Side-chain replacements in a nanobody directed at a Chitinophagaceae acetyltransferase

The surface covered by the nanobody lay on loops of an acetyltransferase from a Chitinophagaceae bacterium. It consisted largely of valines and other small residues, interspersed with a few charged and polar side chains. The binder was a VHH of 122 residues, and both chains were numbered sequentially, without an antibody numbering scheme.

Target sequence, possibly a single domain of the enzyme: MIAANVTINPLAFIATGAICNTGCIVEHECAVGEFAHIGPGAVLCGNVKVGAGSFVGANAVIRQGVTIGNNAMIGAGAVVVKDVADGVTVVGVPAK

Starting nanobody sequence: QVQLVESGGGSAQPGGSLRLSCAVSGSLSSGFVVGWFRQAPGKQRELVARIYSRGGRPNYADSVKGRFTISRDNGWNTVYLQSNSLKPEDSAVYYCNVIDLLREREEDYIYWGQGTQVTVSS

Folding the sequences together gives this model.
């Protein structure tokens, strides 16, 4: 599902059941896994991978090249600068 | 390499206002986050506000919503924190921070200023 005012740039892949919510930005070469949720206003910088079932909170920003694992949770407003393992929750700026 | 210099700190009375400035110099990519943090004596450094260079709404700590506003000039040479309705609890050293999101991971991408003191009389 792709909500209003979503930007999805070239070579991005959005898998089955994924939600790209209102006003989020999916930059070039990102991959969004099955049933993952990209929250309102969140930004995936270039070449970001979001694993299946993961949740990226509203207005979060994910640094270029980061891999977020399966079933991970990114807190609202977080700025993620390092890879996030499967099942991990991170919050804050920078996210930990 | 990026350098950050904060200014505009000082003393205020409760209910007063201060405008903090962060002068940004050096080379940034097109995608970065600027944040204001603060640290009071004996407390952990906390995020106050942050703004993304490529759009979106600013984020604020609950403790400052409605009172503080982050903004910037058109060229991102200066980032501001307009701090209104000041309380004694707002007394802290305020730090400017930049996270450059589009730099390669081998390079430095997180930068801090030296801080500016804000003191609100009790």
């Amino acid at each position: 599902m792709i909500a209003a005012n979503v930007t999805i740039n070239p070579l991005a892949f959005i898998a089955t059941g994924a939600i790209c919510n209102t006003g989020c930005i999916v930059e070039h070469e990102c991959a969004v896994g099955e049933f993952a949720h990209i929250g309102p206003g969140a930004v995936l910088c270039g070449n970001v991978k979001v694993g299946a079932g993961s949740f990226v909170g509203a207005n979060a920003v994910i640094r270029q090249g980061v891999t977020i694992g399966n079933n991970a949770m990114i807190g609202a407003g977080a700025v993620v600068v390092k890879d996030v393992a499967d099942g991990v929750t991170v919050v804050g700026v920078p996210a930990k | 390499q990026v350098q950050l210099v904060e200014s505009g700190g000082g003393s205020a009375q409760p209910g007063g206002s201060l405008r903090l400035s962060c002068a940004v110099s050096g080379s940034l990519s097109s995608g970065f986050v600027v944040g204001w943090f603060r640290q009071a004596p004996g407390k952990q450094r906390e995020l106050v506000a942050r703004i993304y260079s490529r759009g979106g709404r600013p984020n604020y700590a609950d403790s400052v919503k409605g009172r503080f506003t982050i903004s910037r000039d058109n060229g991102w040479n200066t980032v501001y924190l307009q701090s209104n309705s000041l309380k004694p609890e707002d007394s802290a050293v305020y730090y400017c921070n930049v996270i450059d999101l589009l730099r390669e991971r081998e390079e430095d991408y997180i930068y801090w200023g030296q801080g500016t003191q804000v003191t609100v009389s009790s």

At the outset, Tyr52 of the binder's CDR2 lay against target Val43 and Val61, while Arg54 formed a salt bridge with target Glu27. CDR3 covered target Cys45, Arg63, Gln64, Val79, Val81 and Pro94. Val33 of CDR1 also met target Val79, and framework residues Phe37 and Leu47 rested on target Val93.

All structures and binding effects described here were computed rather than measured. Each design applied one or more replacements to the incumbent, the best design up to that point, and was compared with it.

(1) In simulations of the complex, the G55Y variant was predicted to bind more favorably than the starting nanobody. Gly55, in CDR2, had made no lasting contact. Tyr55 lay against target Ile25, Glu27 and Val43 and formed a hydrogen bond with Glu27. A ring bearing a hydroxyl plausibly suited this mixture of nonpolar and acidic groups. The design became the incumbent.

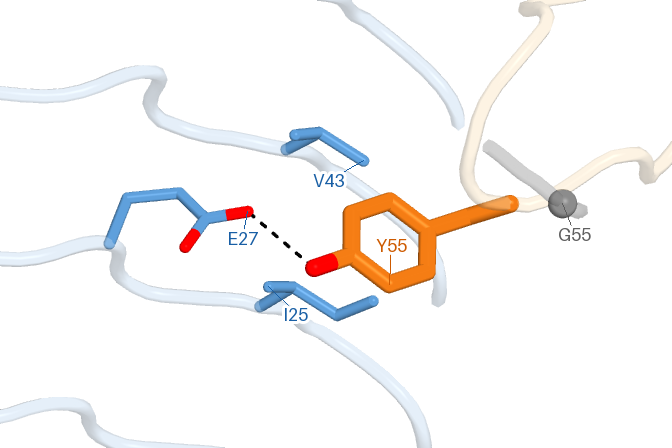
G55Y beside target Ile25, Glu27 and Val43, with the old side chain in gray, the new one in orange and target residues in blue. Throughout, dashed lines are the polar contacts of just the one model drawn; the text follows the consensus of the predictions, so the two can differ.

(2) L101N was evaluated next, and the predicted effect was strongly detrimental. Leu101, in CDR3, had rested on target Cys45, Val61 and Arg63, with a hydrogen bond between its backbone and that of Gln64. With asparagine, the complex could not be modelled reliably. A shorter, polar side chain was probably a poor match for this largely nonpolar patch.

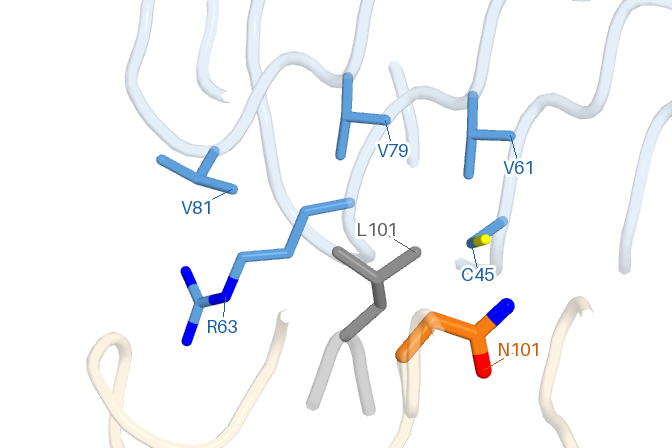
L101N with target Cys45, Val61, Arg63, Val79 and Val81.

(3) For Y55E+R105A, the prediction was much poorer binding. Glu55 kept the contact with target Ile25 but lost those with Glu27 and Val43. In CDR3, Arg105 had only grazed target Arg63 in the incumbent, and alanine did likewise. Placing a carboxylate near target Glu27 was a plausible cause, although the two replacements were not separated.

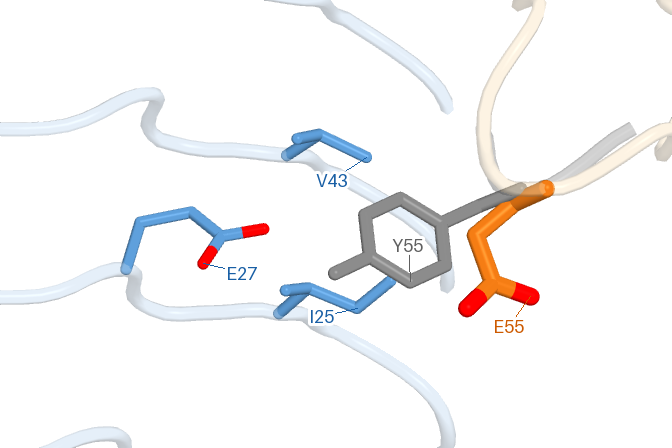
Y55E with target Ile25, Glu27 and Val43.

(4) The Y52H+I99Y variant was predicted to bind far less favorably than the incumbent. Tyr52 had covered target Val43 and Val61, and Ile99 of CDR3 had met target Pro94. No dependable arrangement emerged for the variant. Histidine may have covered the valines less well, or the larger ring at position 99 may have crowded the interface.

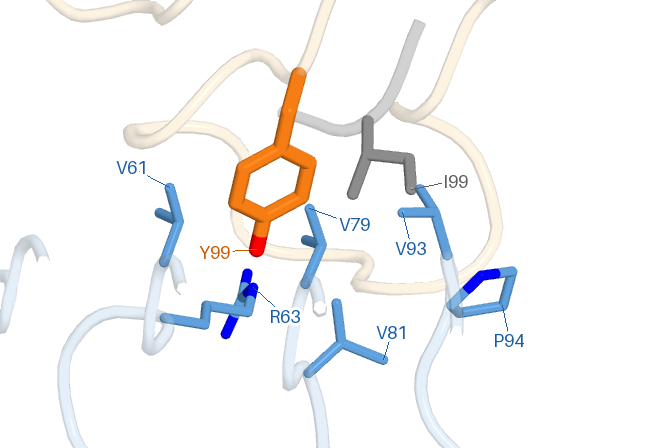
I99Y amid target Val61, Arg63, Val79, Val81, Val93 and Pro94.

(5) The computed verdict on R57K+Y109R was strongly unfavorable. Arg57 of CDR2 had only brushed target Asn59, whereas Tyr109 of CDR3 had lain against target Arg63 and Val81. The variant could not be placed with confidence. Exchanging that ring for a positive charge beside Arg63 could have caused repulsion, but a contribution from Lys57 was not excluded.

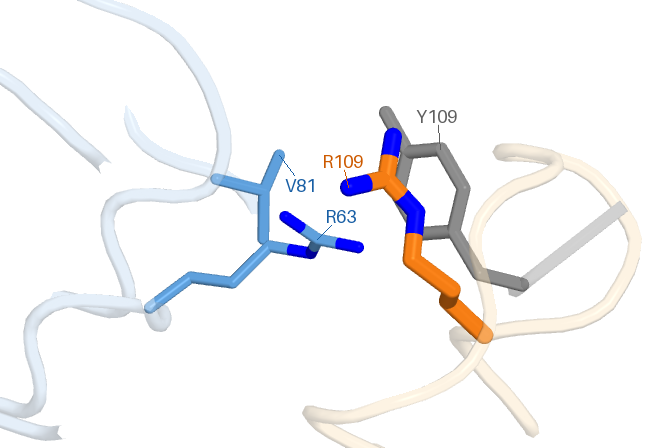
Y109R beside target Arg63 and Val81.

(6) Y55I+E104T led to much poorer predicted binding. Isoleucine lacked the hydroxyl and reach with which Tyr55 had engaged target Glu27, while Glu104 of CDR3 had held no persistent contact. Position 55 was thus the likelier source of the loss, though the modelled complex was too uncertain to show what either new residue did.

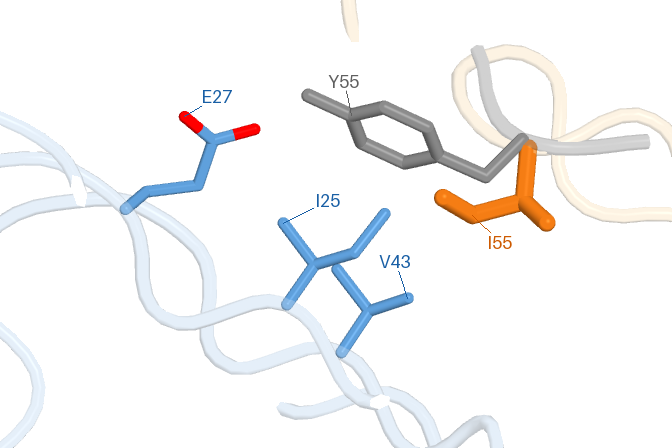
Y55I with target Ile25, Glu27 and Val43, the variant superimposed on the earlier design's pose.

(7) From the simulations, Y52W+N59S was expected to bind far less favorably than the incumbent. Binder Asn59, in CDR2, had made only marginal contact with the target's own Asn59 and with Gly77, while Tyr52 had covered target Val43 and Val61. No reliable complex was obtained. Tryptophan may have been too broad for the tyrosine's place, though the serine could also have contributed.

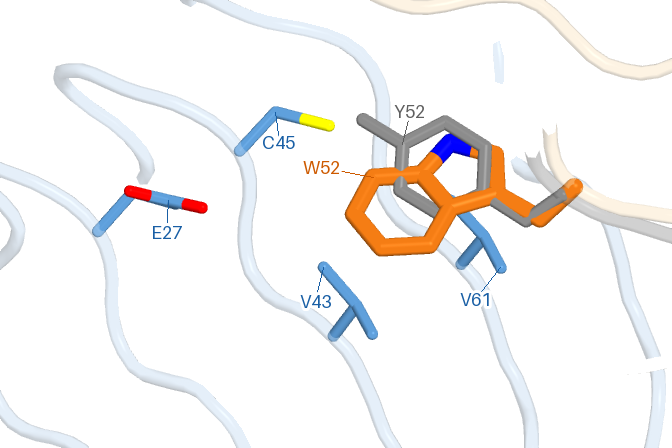
Y52W with target Glu27, Val43, Cys45 and Val61.

(8) On evaluation, R54K+L101M was predicted to be beneficial. Lys54 preserved the salt bridge that arginine had made with target Glu27. Met101 retained target Val61, Arg63 and the backbone hydrogen bond to Gln64, gave up Cys45, and gained Ile62 and Val79. Its flexible, unbranched chain may have fitted this nonpolar patch more fully, although neither replacement was tested alone. Both were carried forward.

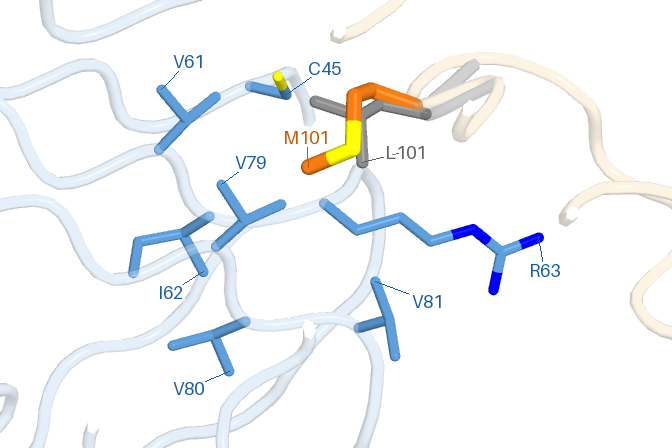
L101M among target Cys45, Val61, Ile62, Arg63, Val79, Val80 and Val81.

(9) For Y52N, the computed result was much poorer binding. The ring that had covered target Val43 and Val61 gave way to a small amide, and no credible binding arrangement was found. As this was a lone replacement, the loss belonged to position 52 and suggested that the two valines needed a broad nonpolar partner.

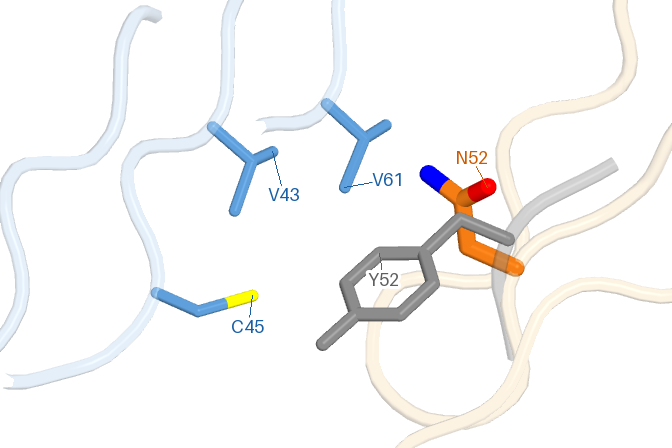
Y52N with target Val43, Cys45 and Val61.

(10) The modelled Y52M+M101W variant bound far less favorably than the incumbent. It altered both the tyrosine on target Val43 and Val61 and the methionine on target Val61, Ile62, Arg63 and Val79, and its position on the target was left uncertain. Both new residues were hydrophobic, which suggested that shape also mattered at one or both positions.

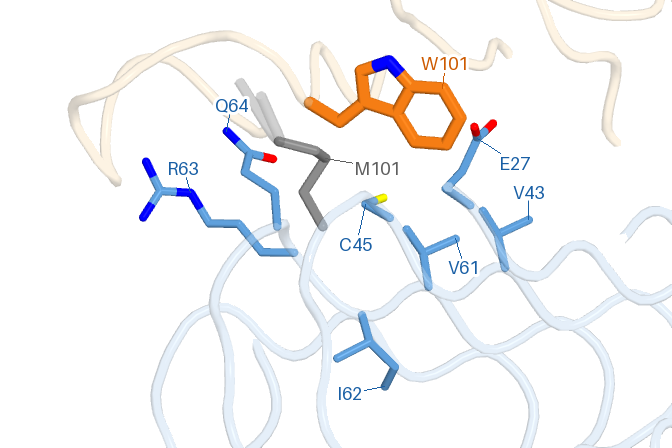
M101W with target Glu27, Val43, Cys45, Val61, Ile62, Arg63 and Gln64.

(11) The predicted verdict on R50N+Y55N was favorable. Arg50 of CDR2 had hydrogen-bonded to the backbone of target Asn59 and Gly77 and lain against Gly77 and Val79, whereas Asn50 only skimmed Val79 and Val93. Asn55 lost the tyrosine's hydrogen bond to target Glu27 and lightly touched Ile25, Gly41 and Val43. Elsewhere, however, binder Val33 gained target Val61, and binder Arg57 and Asn59 each formed a hydrogen bond to target Asn59. Removing bulk may have let the neighboring residues settle against the target. The pair was carried forward in the new incumbent.

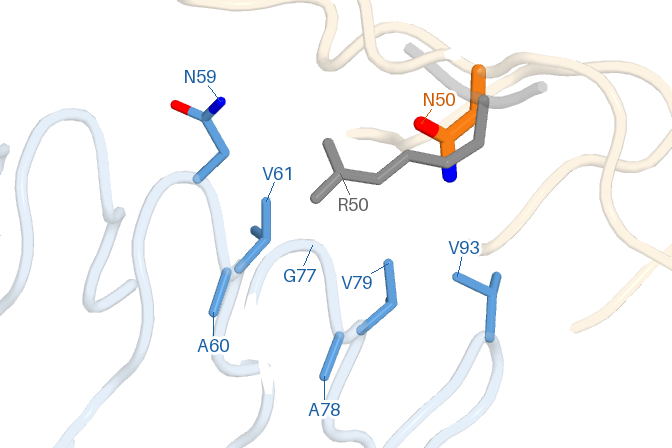
R50N with target Asn59, Val61, Gly77, Val79 and Val93.

(12) R103K+E104G left predicted binding essentially unaffected. Lys103, in CDR3, kept the backbone hydrogen bond that arginine had made to target Arg63. Gly104 formed another where glutamate had made only slight contact. These bonds used the binder's main chain, which may explain why the side chains could be exchanged. The incumbent was retained.

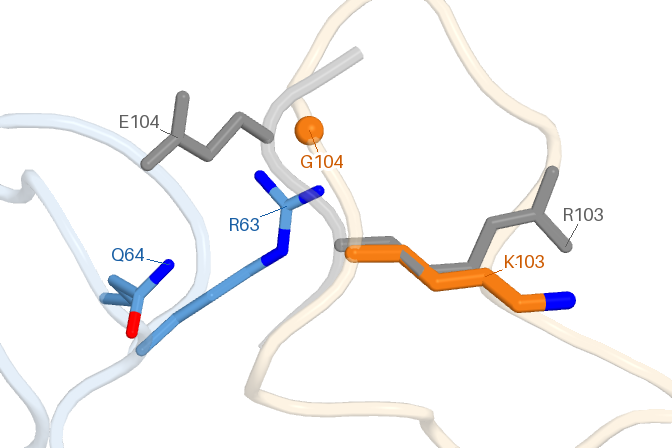
R103K+E104G beside target Arg63 and Gln64.

(13) In simulations, the E104G variant was predicted to bind about as favorably as the incumbent. Gly104 again made a backbone hydrogen bond to target Arg63, while binder Ile99 lost its contact with target Val79. The glutamate side chain therefore appeared dispensable, and comparison with design 12 suggested that R103K also had little effect. The replacement was not adopted.

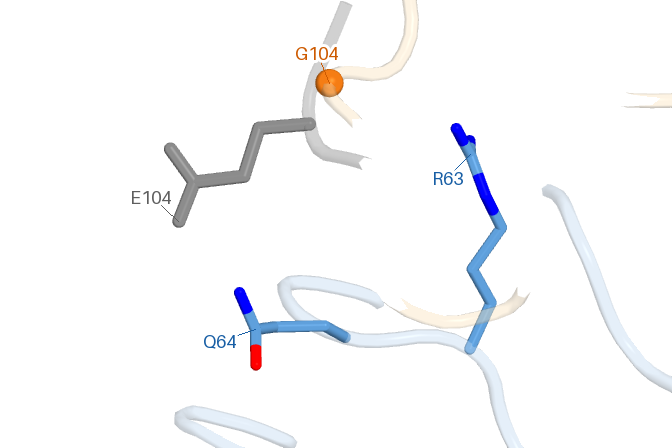
E104G beside target Arg63 and Gln64.

(14) Y52V+I110W was computed to be detrimental. Val52 kept target Val61 but no longer reached Val43. In CDR3, Trp110 rested on target Pro94, which isoleucine had scarcely met. Binder Lys54 gained contacts with target Glu27 and Val43, and Asn55 bonded to the backbone of target Gly41, but Arg57 lost its hydrogen bond to target Asn59. The gains apparently did not compensate, perhaps because valine covered less than the ring had.

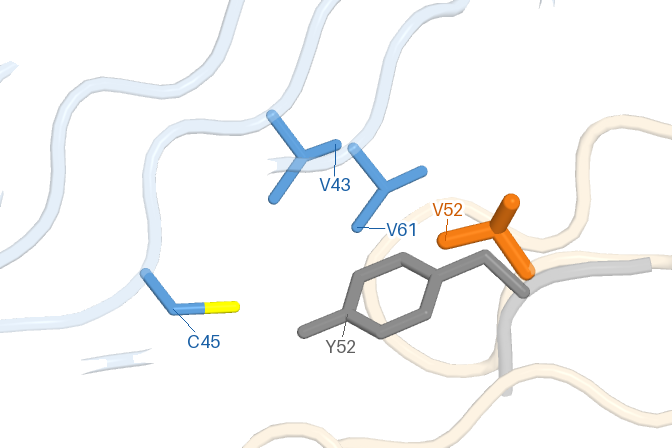
Y52V with target Val43, Cys45 and Val61.

(15) For M101G+R103W, the prediction was much poorer binding. Gly101 lost all the methionine's packing and made only a backbone hydrogen bond to target Arg63. Trp103 lay against target Glu27, Cys45, Gly46 and Gln64, and its backbone bond moved from Arg63 to Gln64. Binder Leu102 shifted from packing on target Cys45 and Gln64 to packing on Arg63, and Lys54 lost its salt bridge. CDR3 seemed to have rearranged, with the tryptophan's contacts failing to offset these losses.

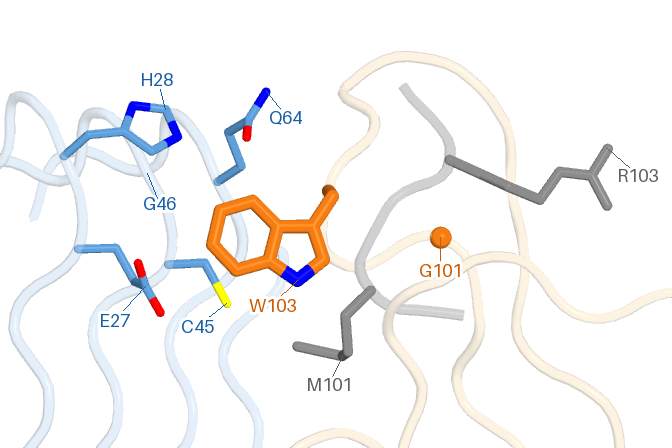
M101G+R103W with target Glu27, His28, Cys45, Gly46 and Gln64, the old binder superimposed on the new pose.

(16) When simulated, N55D+I99R was predicted to bind far less favorably than the incumbent. Asn55 had lightly touched target Ile25, Gly41 and Val43, and Ile99 had rested on target Val79. The variant yielded no trustworthy structure. Either charge could have been responsible, since aspartate would lie near target Glu27 and arginine would face a nonpolar surface.

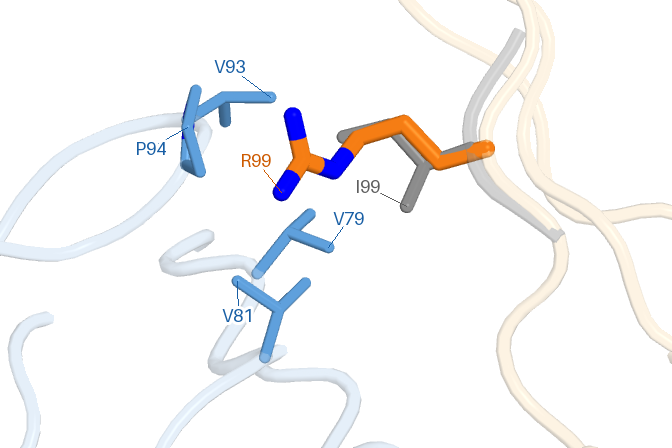
I99R with target Val79, Val81, Val93 and Pro94, the variant superimposed on the earlier design's pose.

(17) Y52S was evaluated as strongly detrimental to predicted binding. Ser52 lost target Val43 and only grazed Val61. Binder Lys54 and Asn55 both gained contact with Val43, and Asn55 bonded to the backbone of target Gly41, but these neighbors evidently could not substitute for the ring. This lone replacement supported the reading of design 9.

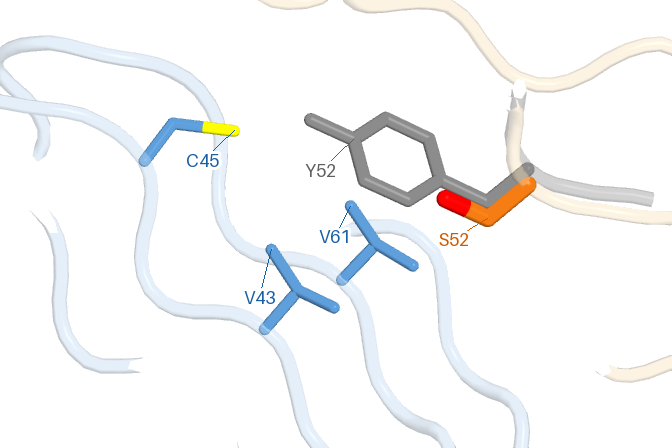
Y52S with target Val43, Cys45 and Val61.

(18) The computed outcome of N55L+M101L was much poorer binding. Leu55 rested on target Ile25 alone, while Leu101 regained target Cys45 at the expense of Ile62 and Val79. Binder Val33 and Tyr52 both lost target Val61, and the Lys54 salt bridge disappeared, despite new contacts with target Gly41 and Pro94. Leucine at 101 had served in earlier incumbents, so Leu55 may have displaced CDR2, but the two effects were not isolated.

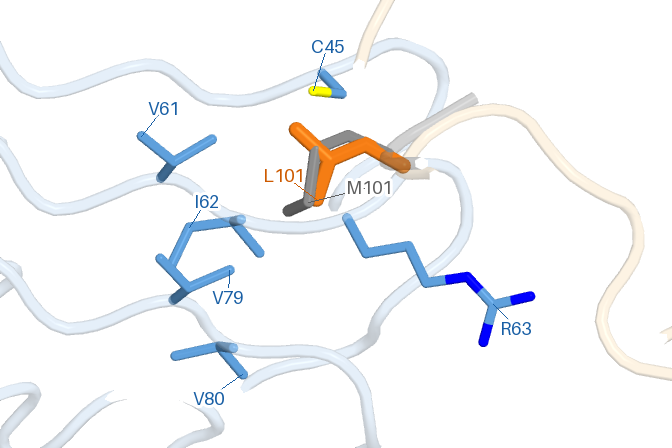
M101L among target Cys45, Val61, Ile62, Arg63, Val79 and Val80.

Design 11 was the best overall. It differed from the start by R50N+R54K+G55N+L101M, its interface was modelled with confidence, and its predicted binding was far better than that of the starting nanobody.

Final nanobody sequence: QVQLVESGGGSAQPGGSLRLSCAVSGSLSSGFVVGWFRQAPGKQRELVANIYSKNGRPNYADSVKGRFTISRDNGWNTVYLQSNSLKPEDSAVYYCNVIDMLREREEDYIYWGQGTQVTVSS

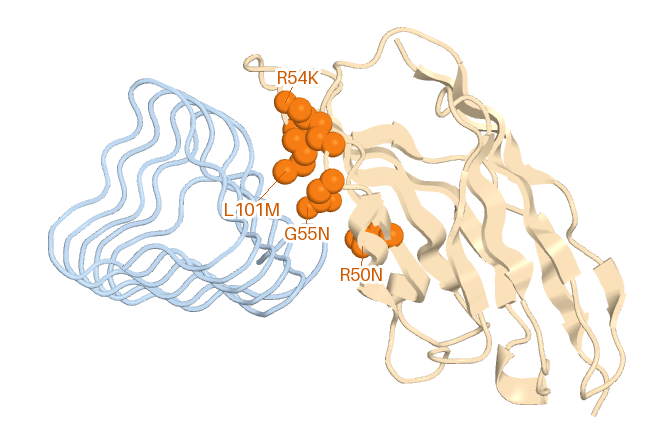
The whole final complex, with the target in pale blue, the binder in pale orange and the side chains that differ from the start as orange spheres.

Taken together, the predictions favored well-fitted coverage of the target's valines. Tyrosine at binder position 52 covered Val43 and Val61, and every design that replaced it fared worse, although only asparagine and serine were tested alone. Position 101 favored a flexible hydrophobic chain, with methionine spanning target Val61, Ile62, Arg63 and Val79 and its backbone bonded to Gln64. Around this core, the best design retained Val33 and Ile99 on target Val79, Phe37 on Val93, Leu102 on Cys45 and Gln64, and Tyr109 on Arg63 and Val81.

Among the polar contacts, the favored design kept a positive charge at binder position 54 opposite target Glu27. It also paired asparagines at 50 and 55, a combination that accompanied hydrogen bonds from binder Arg57 and Asn59 to target Asn59. Positions 103 and 104 met target Arg63 through the backbone and tolerated lysine and glycine, respectively.

The predictions argued most directly against small polar residues at binder positions 52 and 101. Less certainly, because the evidence came from paired replacements, they disfavored acidic or branched aliphatic residues at 55, tyrosine or arginine at 99, glycine or tryptophan at 101, and a positive charge at 109 beside target Arg63.